Mutating a nanobody against an Oceanospirillales toxin

The target is a toxin from an Oceanospirillales bacterium, possibly a single domain of it. The site spans an N-terminal loop, the strand that follows and two helices, and the nanobody binder reaches it mainly through CDR3.

Target sequence: MPSFKPIRIADPATRDLQAIAEYTASEWGVKQKESYLNLIKQSFKSLSRSGNIGKKRDEIASELYSYSVKKHVVFFRETKKEFLIIRVLHTRMDMEKQF

Starting binder: QVQLVESGGGLVQAGGSLRLSCAVSGRTAEFYAMGWFRQAPGKEREFVAGISSDGSRTYVADSAKGRFTISRDNAKNSVYLQMDSLKPEDTALYYCAASEIEISSKKLRDFPMDYWGQGTQVTVSS

A model of the two together, with the target as the first chain:
């Protein structure tokens, strides 16, 4: 029976994803943007279903986890009621300064 | 597996109204954010309206603002698009779409949807 815990995207992560979409489309075109955003979307679904594949990032914030997807790192928190995407940051960023 | 079936399309005169329905089967609709999209011949598919999984937030494209209203009835596993003051420019194939990821912003409307219906034709004559 599939999981029914909703995947929610926090406002900062929404802005992160929009910036990724705009940059990717500008640099490599609409097809690459769609492919890359779909890859990121699939990672959210995989994380929500698997439960144990993220890296714990308590040095940044309590109960924060991360998972790498190509050139980006997905930061998320899971509660009993939802799976929350908090940020999607480029691997070259100083992660601690982004929170 | 989730299936989406649109209905309610047809031919209508300019200034008229139509109500599109999207029936969700295979799973309870309440787990999905839902959207309506449209595609006119020779144009890219474009966002029309979206609604959060619990119905508390709605989003309407600027081209449809004030004329179209999205709603949902989770008890009936259905999503609706009320289209008023129709214009010939509204002529298109209208698609229902569903997402496992919650809609929280107009700007994320381009984020890939998970499931798509087959579409229902809306034709607005002048």
């Amino acid at each position: 029976m599939p999981s029914f815990k909703p995947i929610r995207i926090a406002d900062p992560a929404t802005r992160d994803l929009q910036a990724i979409a705009e940059y990717t489309a500008s640099e490599w075109g609409v097809k690459q943007k769609e492919s890359y955003l779909n890859l990121i979307k699939q990672s959210f679904k995989s994380l929500s279903r698997s439960g144990n594949i993220g890296k714990k990032r308590d040095e940044i914030a309590s109960e924060l986890y991360s998972y790498s997807v190509k050139k980006h790192v997905v930061f998320f928190r899971e509660t009993k009621k939802e799976f929350l995407i908090i940020r999607v940051l480029h691997t070259r960023m100083d992660m601690e300064k982004q929170f | 597996q989730v299936q989406l079936v649109e209905s309610g399309g047809g031919l209508v005169q300019a200034g008229g109204s139509l109500r599109l329905s999207c029936a969700v089967s295979g799973r309870t609709a309440e787990f999905y954010a839902m959207g309506w999209f449209r595609q006119a011949p020779g144009k890219e598919r474009e966002f029309v309206a979206g609604i959060s999984s619990d119905g508390s937030r709605t989003y309407v494209a600027d081209s449809a603002k004030g004329r179209f209203t999205i709603s949902r009835d989770n008890a009936k596993n259905s999503v609706y698009l009320q289209m008023d003051s129709l214009k010939p420019e509204d002529t298109a194939l209208y698609y229902c779409a569903a997402s496992e990821i919650e809609i929280s912003s107009k700007k994320l409307r381009d984020f890939p949807m998970d499931y798509w219906g087959q579409g229902t034709q809306v034709t607005v004559s002048s």

Numbering runs sequentially along each chain and follows no antibody scheme. All structures are modelled, so every effect on binding is a prediction rather than a measurement. Each trial mutates the current lead, initially the starting binder.

1. I101S+F111Y+M113Q. Binder I101 sits against target I7, I9, K41 and F44, and F111 against target L17, L37, K41 and F44. The M113 backbone hydrogen-bonds to target K41. Predicted verdict: a large loss. The variant cannot be placed reliably. Adding polarity at two hydrophobic contacts may be responsible, though the mutations are not separated.

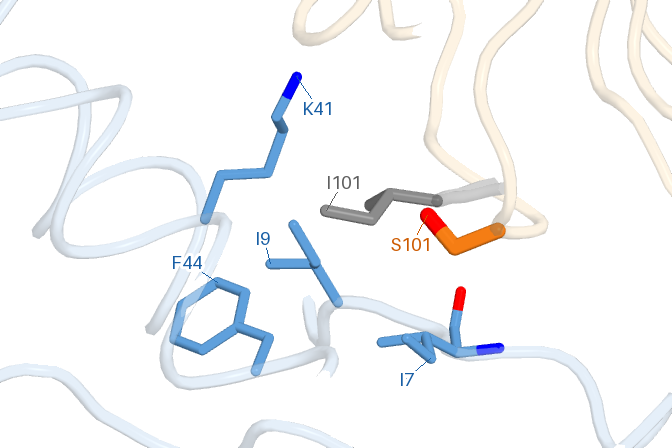
I101S overlaid on the earlier pose beside target I7, I9, K41 and F44, with the old side chain gray, the new one orange and target residues blue. Only one of the repeated predictions is pictured each time, with dashes for its possible hydrogen bonds; a bond that most other predictions lack is treated as absent in the text.

2. K107L. This CDR3 lysine only grazes target Q18. K107L is a predicted gain for binding and becomes the current lead. The leucine rests on target T14 and L17, although binder S104 loses its hydrogen bond to the target I9 backbone. A nonpolar side chain probably suits this helix face better than a flexible, charged one.

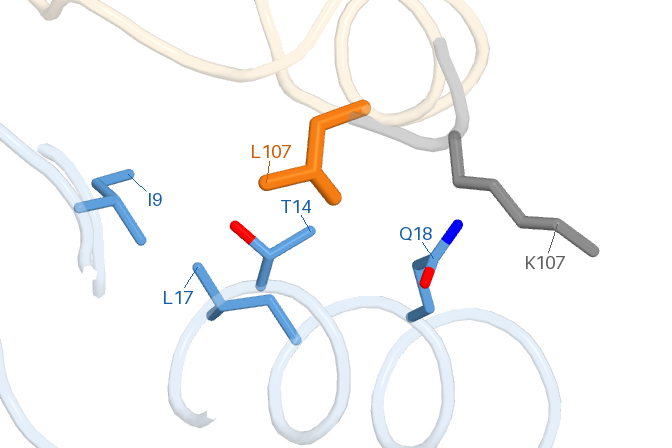
K107L with target I9, T14, L17 and Q18.

3. K106I+D114G. Binder K106 brushes target Q18, while D114 forms salt bridges with target K41 and K45. The computed outcome for target engagement is a loss, and the current lead stays. I106 remains peripheral, and G114 hardly reaches target K41. Removing the carboxylate from between two lysines is the likelier cause.

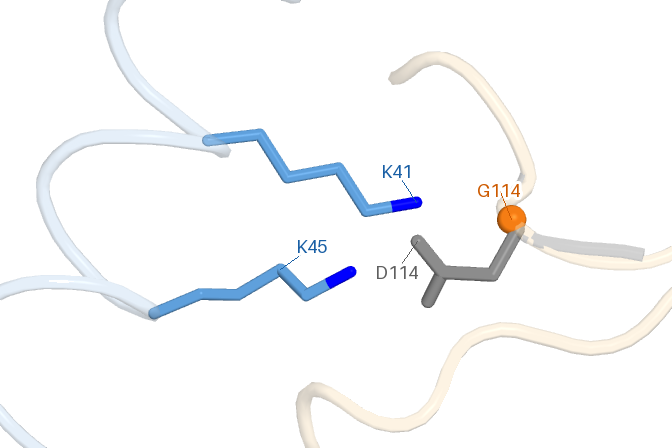
D114G with target K41 and K45.

4. F31R+P112L. F31, in CDR1, lightly touches target F4. P112 lies against target L37, N38 and K41, with a backbone hydrogen bond to that lysine. Status: predicted affinity improves, making this the current lead. The pose shifts, L112 meets target I9, and R31 stays marginal. Binder S104 regains its bond to target I9, while I101 leaves target F44 and L107 leaves target L17. Replacing the rigid proline may let CDR3 settle differently, but neither mutation is tested alone.

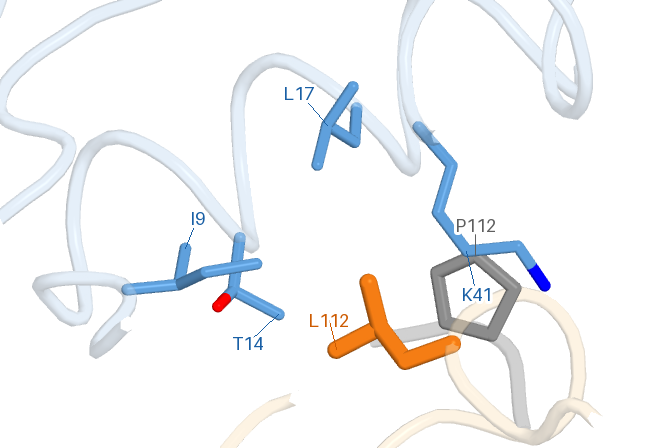
P112L, with the old binder overlaid on the new pose, beside target I9, T14, L17 and K41.

5. E100D+M113F. Binder E100 forms salt bridges with target K45 and R49, and the M113 backbone bonds to target K41. Following these mutations, modelled binding is essentially unaltered, so neither is kept. The shorter D100 retains only the bridge to target K45, and F113 scarcely meets target K41. The bridge to target R49 may therefore be dispensable.

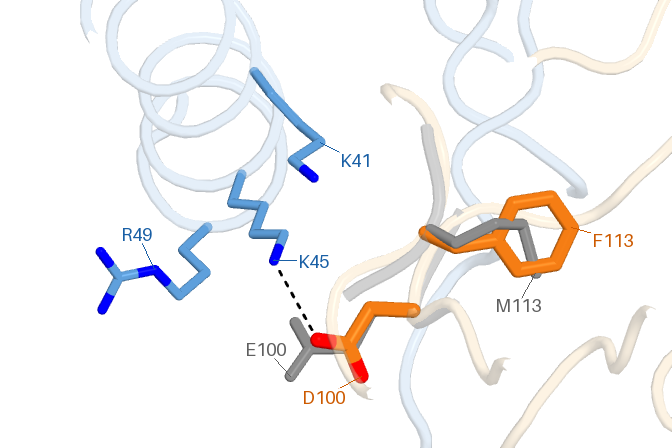
E100D+M113F with target K41, K45 and R49.

6. E102W. Binder E102 pairs backbone to backbone with target I7 and leans on target R8. With E102W, the modelled complex seems far more loosely bound, and the current lead stands. W102 keeps both contacts and adds a backbone bond to target I9. Target D11 gains a bond to binder S104 but loses contact with S105 and L107. These changes do not readily explain so large a drop.

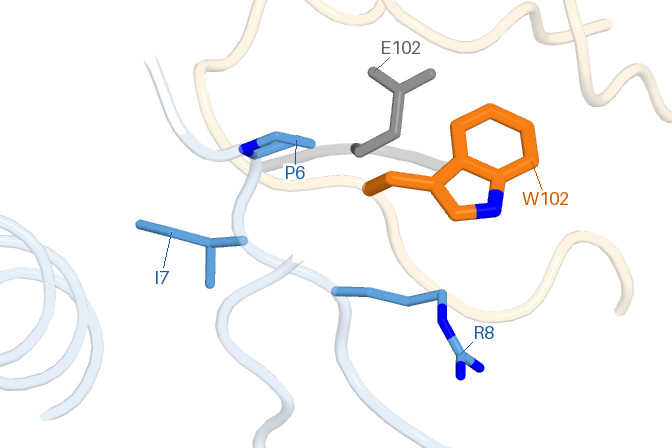
E102W with target P6, I7 and R8.

7. T28P+E102W+I103V. T28, in CDR1, has no lasting target contact, E102 lies along target I7 and R8, and I103 skims target R8. Predicted verdict: a gain, and all three enter the current lead. W102 now covers target F4, P6 and R8, with backbone bonds to target I7 and I9. V103 rests on target I9, which loses its contacts with binder S104 and L112, and P28 stays off the interface. Given trial 6, tryptophan appears to need one or both companions. The smaller valine may help it seat.

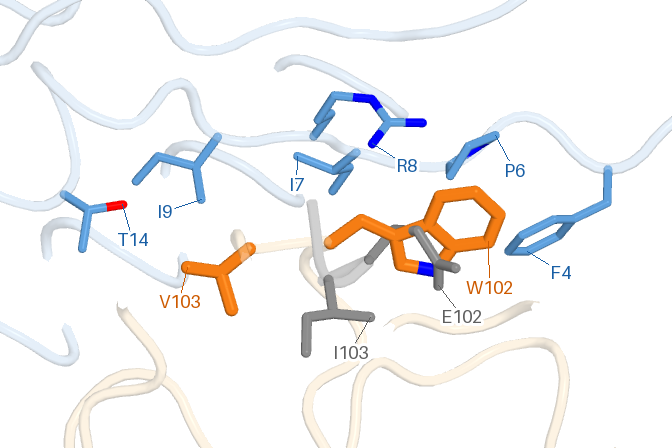
E102W+I103V with target F4, P6, I7, R8, I9 and T14.

8. Y32F+A33S. Neither CDR1 residue touches the target consistently. The pair is a predicted gain for binding and is carried forward. F32 and S33 also stay clear of the target, while binder S104 gains a hydrogen bond to target D11. Direct contacts offer no explanation, though an indirect effect on CDR3 is possible.

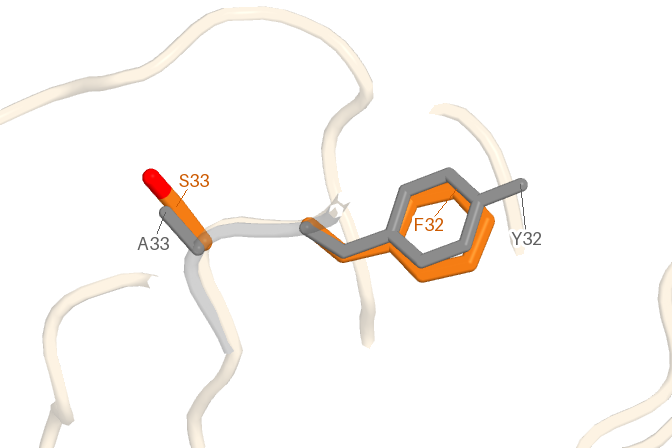
Y32F+A33S, with no target residue near enough to draw.

9. I101L+W102I. Binder I101 contacts target I7, I9 and K41, and W102 covers target F4, P6 and R8. The expected outcome for engagement is a loss, so both mutations are dropped. L101 keeps the same partners. I102 preserves the backbone pairing but misses target F4, and the S104 bond to target D11 disappears. Losing the broad ring plausibly matters, though altered branching at 101 could contribute.

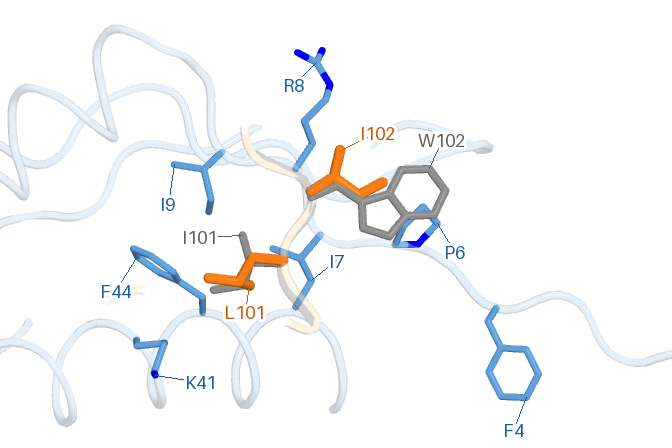
I101L+W102I with target F4, P6, I7, R8, I9 and K41.

10. S104Y+F111T. Binder S104 bonds to target D11, and F111 nestles among target L17, Q18, A21 and L37. Status: predicted affinity falls far below that of the current lead. No dependable binding pose emerges. Tyrosine may crowd a small polar position, threonine may underfill the hydrophobic patch, or both.

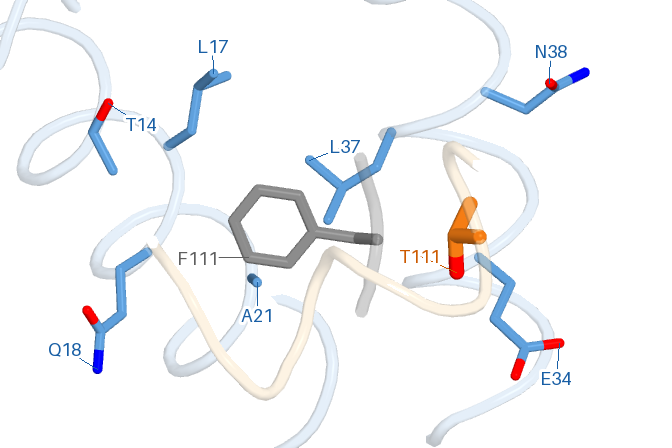
F111T with target L17, Q18, A21, L37 and their neighbors.

11. E100W+W102M. Binder E100 forms a salt bridge with target K45, and W102 spans target F4, P6 and R8. Following these mutations, computed binding is reduced, and the current lead holds. W100 lies against target I7, K41 and K45, while M102 keeps the backbone bonds but misses target F4 and P6. The new packing apparently does not repay the lost charge pair and aromatic cover.

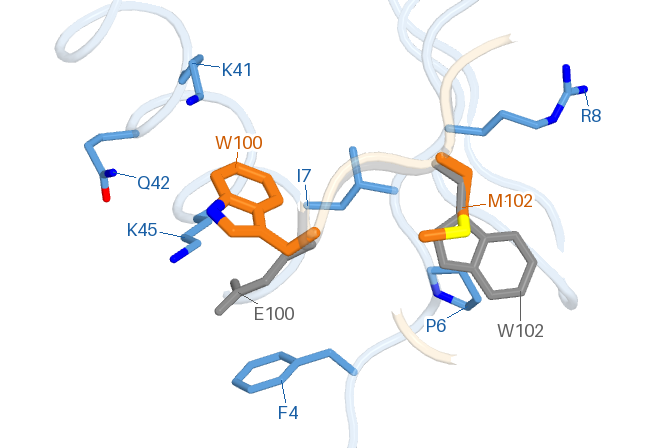
E100W+W102M with target F4, P6, I7, R8, K41 and K45.

12. V103S+L107H. Binder V103 rests on target I9, and L107 on target D11 and T14. With this pair, the modelled complex seems much more loosely bound, and it is set aside. In a shifted pose, S103 hydrogen-bonds to target T14 and H107 moves to target Q18. Binder W102 leaves target F4 and P6, and E100 loses its salt bridge. The two aliphatic residues probably help hold CDR3 in register.

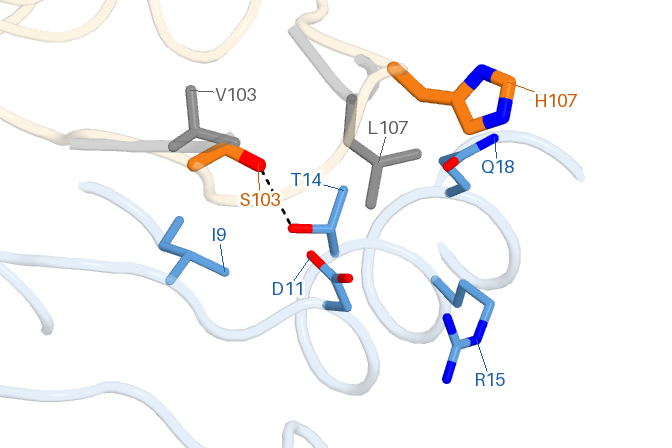
V103S+L107H with target I9, D11, T14, R15 and Q18.

13. L107G. The leucine sits on target D11 and T14, at the start of a helix. Predicted verdict: a large loss, leaving the current lead in place. G107 makes no lasting contact, and binder R31 and W102 both come off target F4. This single mutation suggests that leucine supports the wider interface, though glycine's flexibility may add to the cost.

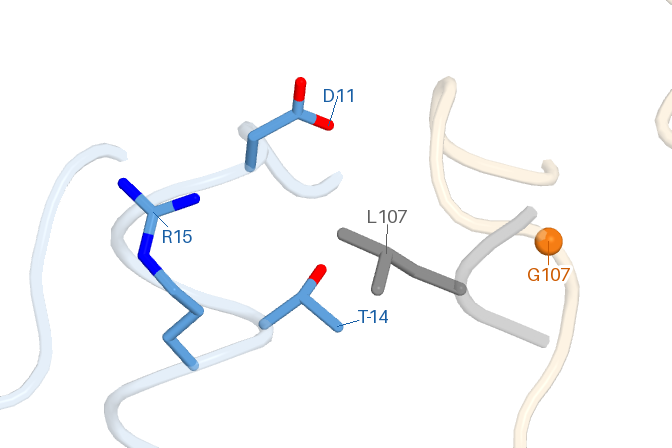
L107G with target D11, T14 and R15.

14. W102F+L107N. Binder W102 covers target F4, P6 and R8, and L107 touches target D11 and T14. The pair is a predicted loss for binding and is not kept. F102 falls short of target F4. N107 trades packing for a hydrogen bond to target D11, which loses its bond to binder S104. Reduced nonpolar contact at either position could account for the result.

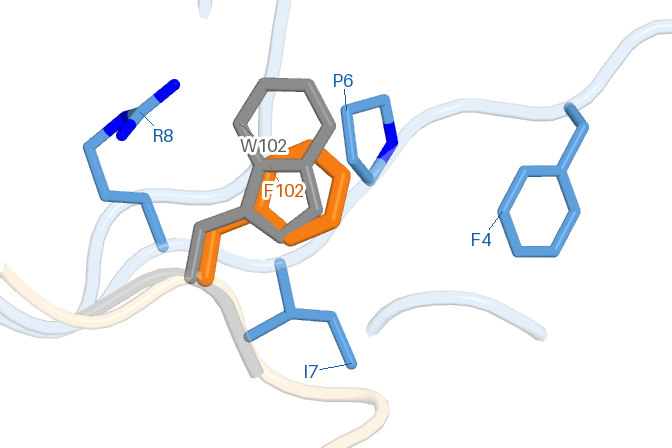
W102F with target F4, P6, I7 and R8.

15. V103I+L107G. Binder V103 contacts target I9, and L107 contacts target D11 and T14. The computed outcome for engagement is a large loss, and the current lead remains. I103 reaches target I9 and T14, but G107 is disengaged, the pose moves and W102 leaves target F4 and P6. L107G alone is already very costly, so the effect of isoleucine is unclear.

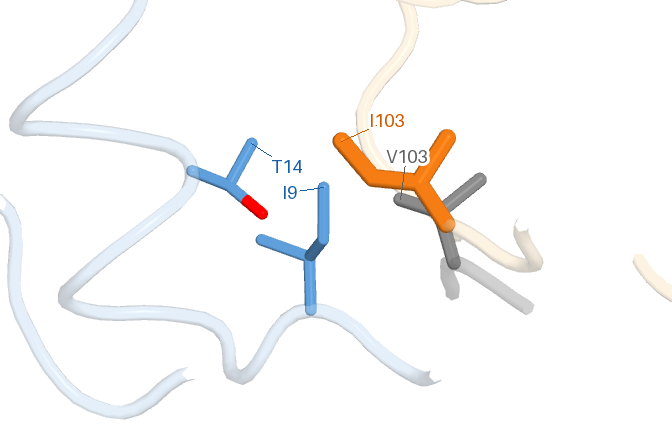
V103I with target I9 and T14.

16. V103K+L112S. Binder V103 lies on target I9, while L112 now only grazes target T14, L17 and K41. Status: predicted affinity drops sharply versus the current lead. The variant has no trustworthy pose to inspect. A long, charged lysine against hydrophobic target I9 is a plausible cause, but L112S cannot be excluded.

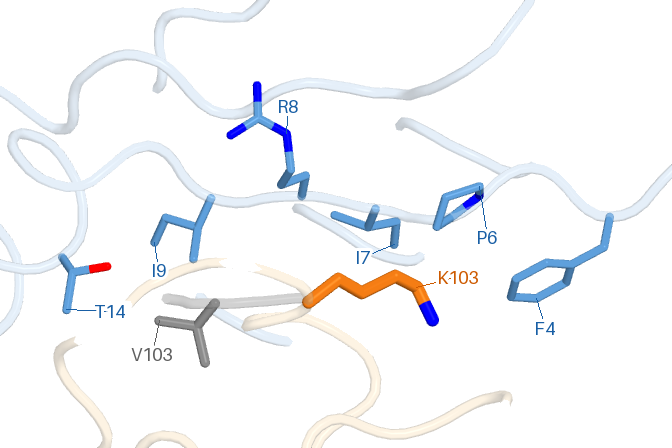
V103K overlaid on the earlier pose beside target I7, R8, I9 and T14.

The best design is the lead from trial 8, carrying T28P+F31R+Y32F+A33S+E102W+I103V+K107L+P112L. It is predicted to bind far better than the starting binder, and its interface is modelled with confidence.

Final binder: QVQLVESGGGLVQAGGSLRLSCAVSGRPAERFSMGWFRQAPGKEREFVAGISSDGSRTYVADSAKGRFTISRDNAKNSVYLQMDSLKPEDTALYYCAASEIWVSSKLLRDFLMDYWGQGTQVTVSS

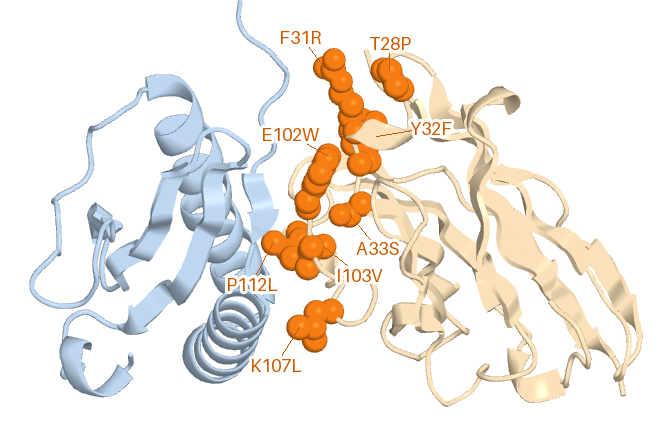
The whole final complex, with the target pale blue, the binder pale orange and side chains that differ from the start as orange spheres.

The predictions favor a CDR3 that pairs its backbone with the target strand at I7 and I9 and surrounds that pairing with nonpolar side chains. Binder I101 and V103 supply branched aliphatic contacts, and W102 extends to target F4 and P6, though tryptophan is favored only alongside T28P+I103V. On the helices, binder L107 has the clearest single-mutation support, and F111 covers target L17, Q18, A21 and L37.

Around this core, the models favor acidic residues at binder 100 and 114, facing the target's K41 and K45 patch, and a small hydrogen-bonding residue at 104 near target D11. Binder K106 also pairs with target D11, and R109 bonds to target Q18. The predictions argue against glycine at binder 107. Less certainly, because those mutations come in combinations, they also disfavor polar replacements at 101, 103, 107 and 111, bulk at 104, shrinking a seated W102, and removing the charge at 100 or 114.